Q: The target is a lipoyl-binding domain-containing protein from Brevibacillus.

Target sequence: MVLKDEIIARLAGTIQQISCQTGEYVQEGETLFVLVSQEGETIPVISRVSGKVGELEVELGEDVIAGMILTVVYME

Starting antibody Fv, with heavy (HC) and light (LC) chains each numbered sequentially: VH: EVQLVESGGGLVQPGRSLRLSCAASGFDFSIYIMHWVRQVPGKGLEWVSGISIDGATTGYVKSVKGRFTISRDNAKNSLYLQMNSLRAEDTALYYCVKMPLGFSSSDDSESWGQGTLVTVSS VL: DIQMTQSPSTLSASVGDRVTITCRASQSIRNRLAWYQQKPGKAPKFLIYKASNLQRGTPSRFSGSGDGTEFSLTISSLQPDDFATYYCLEYLKISRTFGQGTKVEIK

Folding the sequences together gives this model.
Amino acid sequence: MVLKDEIIARLAGTIQQISCQTGEYVQEGETLFVLVSQEGETIPVISRVSGKVGELEVELGEDVIAGMILTVVYME
Amino acid sequence: EVQLVESGGGLVQPGRSLRLSCAASGFDFSIYIMHWVRQVPGKGLEWVSGISIDGATTGYVKSVKGRFTISRDNAKNSLYLQMNSLRAEDTALYYCVKMPLGFSSSDDSESWGQGTLVTVSS
Amino acid sequence: DIQMTQSPSTLSASVGDRVTITCRASQSIRNRLAWYQQKPGKAPKFLIYKASNLQRGTPSRFSGSGDGTEFSLTISSLQPDDFATYYCLEYLKISRTFGQGTKVEIK
């Protein structure tokens, strides 16, 4: 069984920063993405678990909606 | 496990309204984008509408824009479709669908209800 | 709005044949294309995501290709279980536009 945590956008916005890459091991609490909301607020998207980053579903500058998966973190 | 139960279909005359409901259970409804998809028997699949987890983003197929309204109530684990000014071409089996944006190797990424039949006829 | 044009509408083939189904998007959808299989009376079954990635449980005889606007699904050696209707689906944003479907029938 592969345990995973789906990292989703909680608000609509634009991907301002990507701070992780596929295959990278990340720690709980580490920032993976930064969104800019429609109101201009910067919002960090953090990992809630430690694990290996899967494929990135988004690119820098891409518009996203709430509920969109940005990546998956696989726990070992 | 995951269950999606549609209701509210039936036989109605053109120009009338129906409200479809979908009761969700077995998963955290509040974190999944939800959709309505319809299929005329013997025909292809047609996406009707989708809604983001906070309800702020909605989408509609062109033929239903202005007539149908999708909504959700995360506290009640429920998805809705208000269908106004119904036409004969809206006749179909309507599915409530959990259809994620993004991908997982697990078997829990997508789920379909059994559907509720809407028939629009004089 | 994004339109998905799928061809052919019907394809007659024999077991063992190589078959190819194509799908064209009216504007770039990058690699956000999925392929589904549907048999009569059943919900669609998810086969391929991101144009070319096999979903877990999809037999290796299935492959997908394409990027931008032009996509294809290939079955390298058709098996009896593969006679079904296939749909492409774009999933770039909130919309989920299906192609018209391709029915793969026994010749």

A: All structures and binding effects here are computed, and only experiments could confirm them.

Q: What does LC Lys93→Asp do in CDR-L3?

A: Predicted affinity is essentially unchanged. The lysine forms a salt bridge with target Glu62 and a hydrogen bond to the backbone of target Asp63, while aspartate makes no lasting contact. Those bonds may add little overall, and the parent sequence keeps lysine.

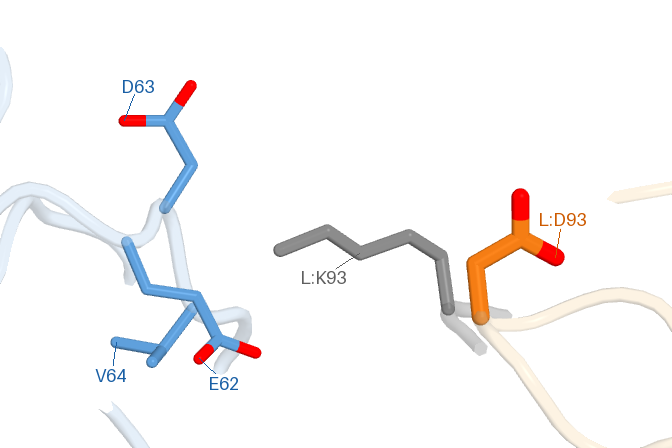
LC Lys93→Asp near target Glu62, Asp63 and Val64, with the old side chain gray, the new one orange and target residues blue. The close-ups each come from a single predicted structure, whose polar contacts are dashed; the description keeps to bonds found in a majority of the models.

Q: And LC Arg32→Asp, in CDR-L1?

A: This variant outperforms the parent sequence in silico and replaces it. Arginine donates a hydrogen bond to the backbone of target Glu57, whereas aspartate puts a negative charge near that glutamate. LC Lys50 also loses its salt bridge to target Glu55. These changes look unfavorable, so the contacts do not explain the gain.

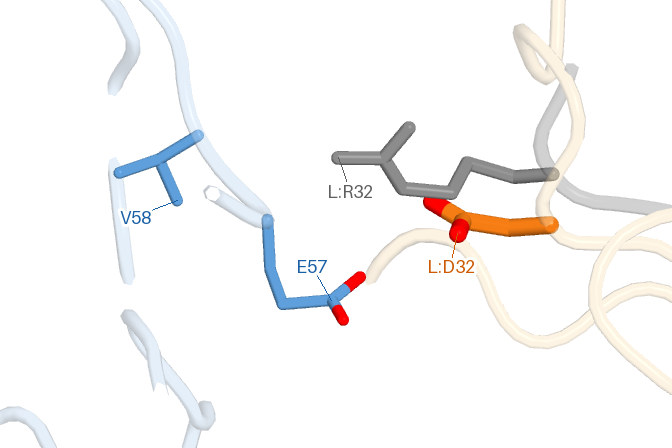
LC Arg32→Asp beside target Glu57 and Val58.

Q: What happens with HC Asp107→Gly in CDR-H3?

A: The predicted effect is negative. Aspartate only grazes target Lys4, and glycine has no stable contact. HC Leu101 also comes away from target Glu6, LC Lys93 from target Met68, and LC Asp32 from target Glu57. Such scattered changes suggest that a more flexible loop shifts the fit.

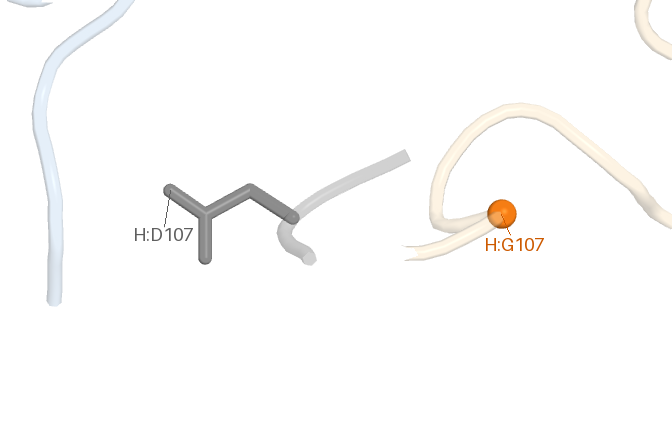
HC Asp107→Gly, with the earlier binder overlaid on the new pose.

Q: How about HC Asp107→Glu?

A: Predicted affinity is lower. The longer side chain forms a salt bridge with target Lys4, and LC Asp32 no longer sits near target Glu57. Both changes look helpful, so they leave the loss unexplained.

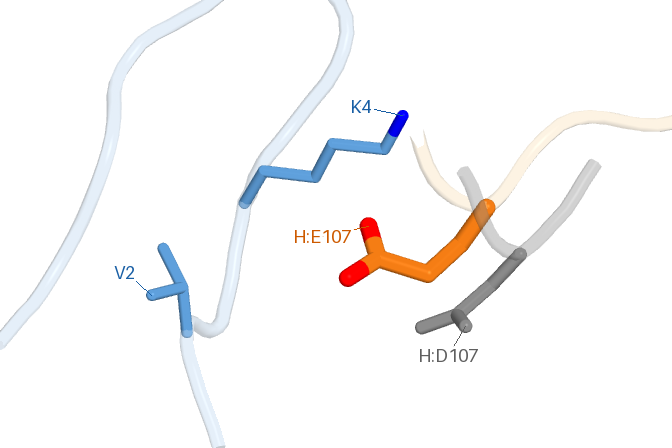
HC Asp107→Glu with target Val2 and Lys4.

Q: And HC Asp107→Ala?

A: It underperforms in silico. Alanine gives up the light touch on target Lys4, while HC Leu101 and HC Asp108 both lose their proximity to target Glu6. Since glycine, glutamate and alanine all fall short, aspartate's particular length and charge may help shape CDR-H3. It stays in the parent sequence.

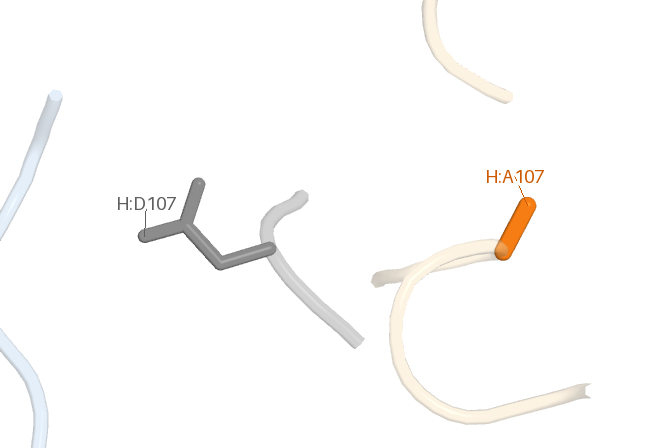
HC Asp107→Ala, with the earlier binder superimposed on the new pose.

Q: What about LC Arg30→Lys in CDR-L1?

A: The predicted effect is neutral. Either residue forms a salt bridge with target Glu62, so the two positive side chains appear interchangeable here. Arginine is retained.

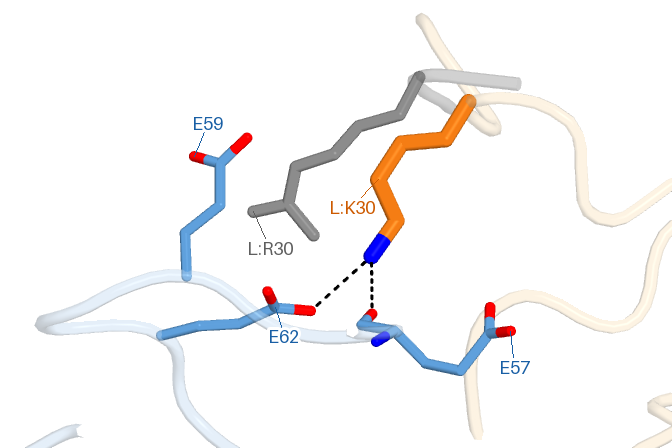
LC Arg30→Lys near target Glu57, Glu59 and Glu62.

Q: How does LC Ile94→Leu fare in CDR-L3?

A: Predicted affinity is higher, and the mutation joins the parent sequence. Both isomers rest against Ile65, in a target loop. With the partner unchanged, the reason is uncertain, but leucine branches farther from the backbone and may fit this hydrophobic spot more comfortably.

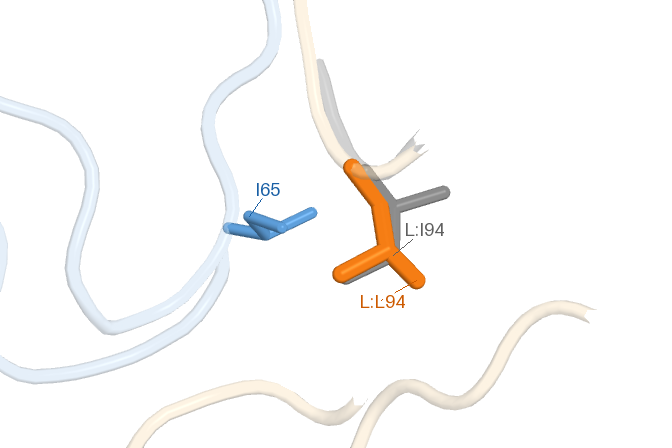
LC Ile94→Leu against target Ile65.

Q: And HC Leu101→Ile, in CDR-H3?

A: The predicted effect is positive, so this becomes the parent sequence. Leucine lies against Glu6 on a target strand. Isoleucine keeps that contact and also meets target Ile69, which plausibly buries more nonpolar surface without adding bulk.

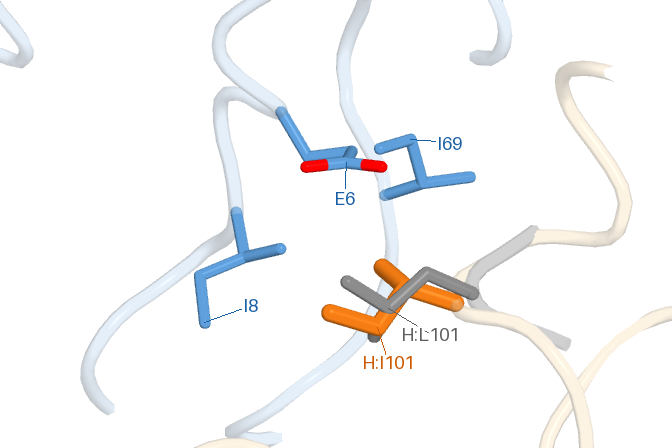
HC Leu101→Ile among target Glu6, Ile8 and Ile69.

Q: What comes of LC Leu92→Gly in CDR-L3?

A: The variant underperforms in silico and is dropped. Leucine just brushes target Met68, and glycine has no persistent contact. LC Lys93 now leans on that methionine, but LC Arg30 loses its salt bridge to target Glu62, and LC Asp32 moves away from target Glu57. Leucine may brace the neighboring light-chain loops.

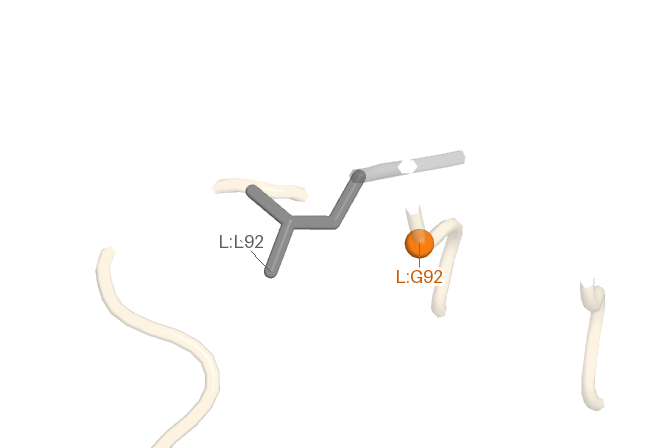
The site of LC Leu92→Gly.

Q: What does LC Lys93→Arg give?

A: Lower predicted affinity, so lysine stays. Arginine makes the same salt bridge to target Glu62 and the same hydrogen bond to the backbone of target Asp63, so the contacts offer no explanation. Given that aspartate is tolerated in the starting sequence, bulk may matter more here than charge.

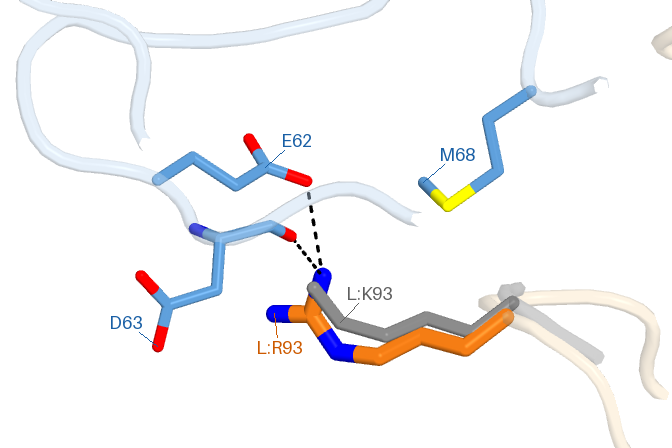
LC Lys93→Arg with target Glu62, Asp63 and Met68.

Q: How about HC Ser52→Ile in CDR-H2?

A: The predicted effect is strongly negative. Serine sits against target Ala66, but with isoleucine the complex cannot be modelled reliably. A branched side chain probably crowds this close approach, where neighboring HC Ile53 forms a backbone-to-backbone hydrogen bond with the same alanine.

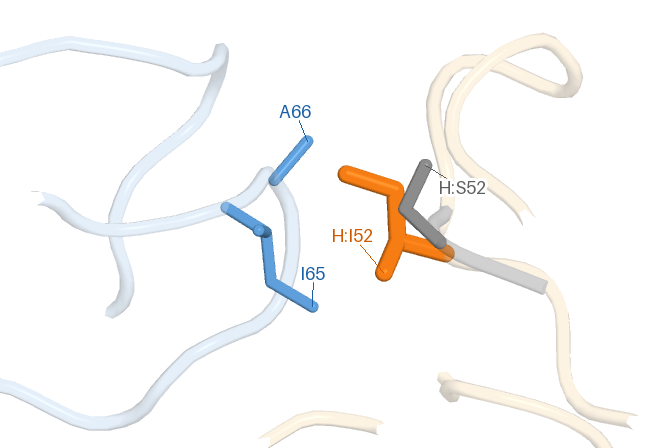
HC Ser52→Ile near target Ile65 and Ala66, with the variant placed on the earlier design's pose.

Q: And HC Ser104→Phe, in CDR-H3?

A: It underperforms by a wide margin in silico. Serine lightly touches target Glu6, Ile69, Val72 and Tyr74, whereas phenylalanine presses against target Glu55 and Val72. The ring may be too large for the serine's niche, ending up beside a carboxylate that prefers water.

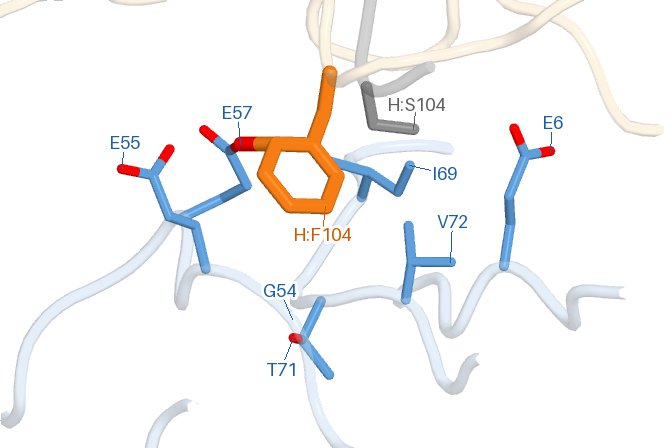
HC Ser104→Phe amid target residues including Glu6, Glu55, Ile69 and Val72.

Q: What does HC Ile31→Leu do in CDR-H1?

A: Predicted affinity is much lower. Isoleucine nestles against Ile8 on a target strand, while leucine only skims target Ile8 and Arg10. Branching close to the backbone seems to supply a fit that equal size and hydrophobicity cannot.

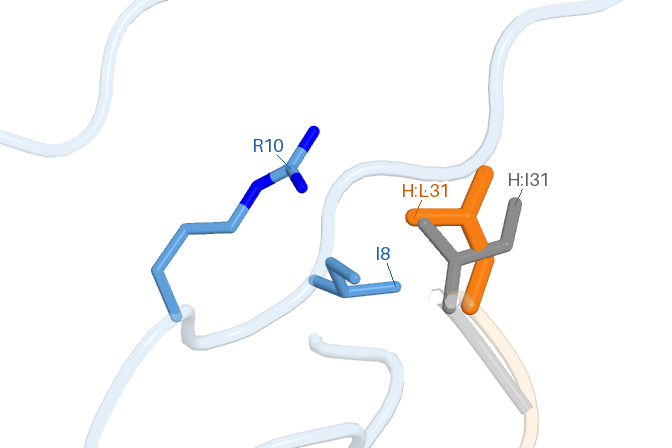
HC Ile31→Leu beside target Ile8 and Arg10.

Q: What about LC Arg56→Thr in CDR-L2?

A: The variant performs about the same in silico. Neither residue keeps a regular contact with the target, which probably explains the indifference. The parent sequence is unchanged.

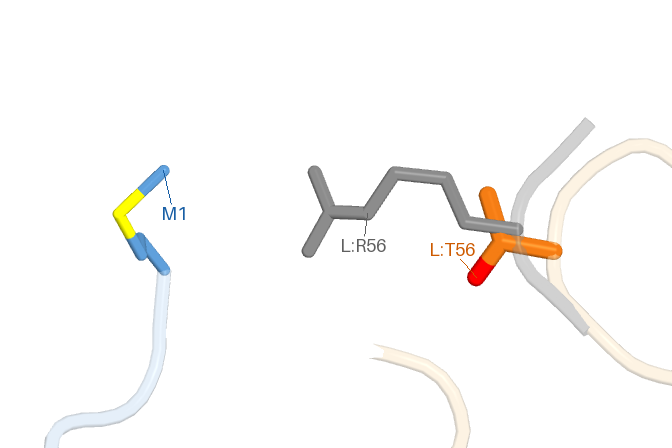
LC Arg56→Thr with target Met1.

Q: And LC Lys50→Glu, also in CDR-L2?

A: Predicted affinity is far lower. Lysine forms a salt bridge with target Glu57, and the glutamate variant yields no trustworthy binding arrangement. The reversal would gather LC Glu50, LC Asp32 and target Glu57 together, so repulsion is a likely cause.

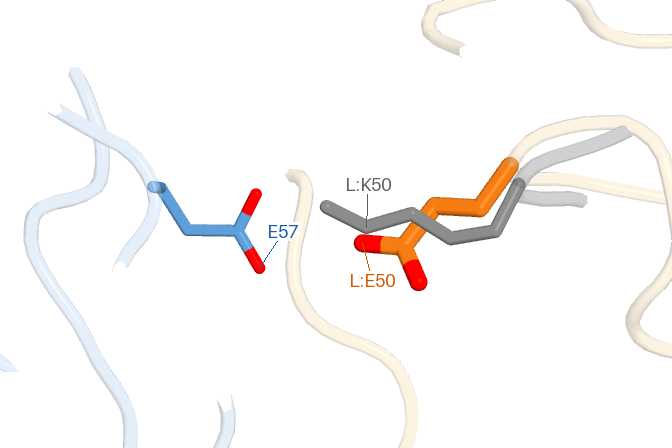
LC Lys50→Glu near target Glu57, with the variant overlaid on the earlier design's pose.

Q: Which design comes out best?

A: The one carrying HC Leu101→Ile/LC Arg32→Asp/LC Ile94→Leu. It far outperforms the starting antibody in silico, though confidence in its modelled interface is moderate.

Its sequence: VH: EVQLVESGGGLVQPGRSLRLSCAASGFDFSIYIMHWVRQVPGKGLEWVSGISIDGATTGYVKSVKGRFTISRDNAKNSLYLQMNSLRAEDTALYYCVKMPIGFSSSDDSESWGQGTLVTVSS VL: DIQMTQSPSTLSASVGDRVTITCRASQSIRNDLAWYQQKPGKAPKFLIYKASNLQRGTPSRFSGSGDGTEFSLTISSLQPDDFATYYCLEYLKLSRTFGQGTKVEIK

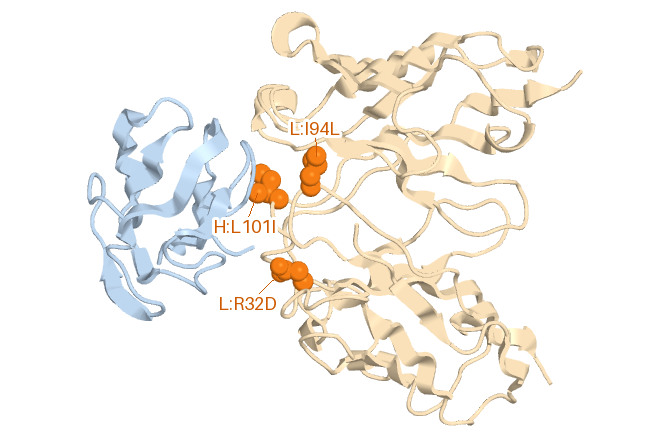
The final complex, with the target pale blue, the binder pale orange and the side chains that differ from the start as orange spheres.

Q: What does this target want from a binder?

A: The predictions favor closely fitted aliphatic side chains on its nonpolar patches: HC Ile31 on target Ile8, HC Ile101 on target Ile69 and Glu6, and LC Leu94 on target Ile65. Leucine and isoleucine are not interchangeable at these positions. The target loop from Ile65 to Gly67 is also held by HC Ile33 and CDR-H2, including small HC Ser52 and the backbone of HC Ile53.

Along the target's acidic edge, they favor LC Lys50 opposite Glu57 and accept arginine or lysine at LC position 30 opposite Glu62. Charge matching is an incomplete guide, though: aspartate is preferred to arginine at LC position 32, and tolerated at LC position 93.

The mutations they disfavor include bulk at HC Ser52 or HC Ser104, an acid in place of LC Lys50, and arginine in place of LC Lys93. HC Asp107 and LC Leu92 also appear worth keeping, despite how little they touch the target.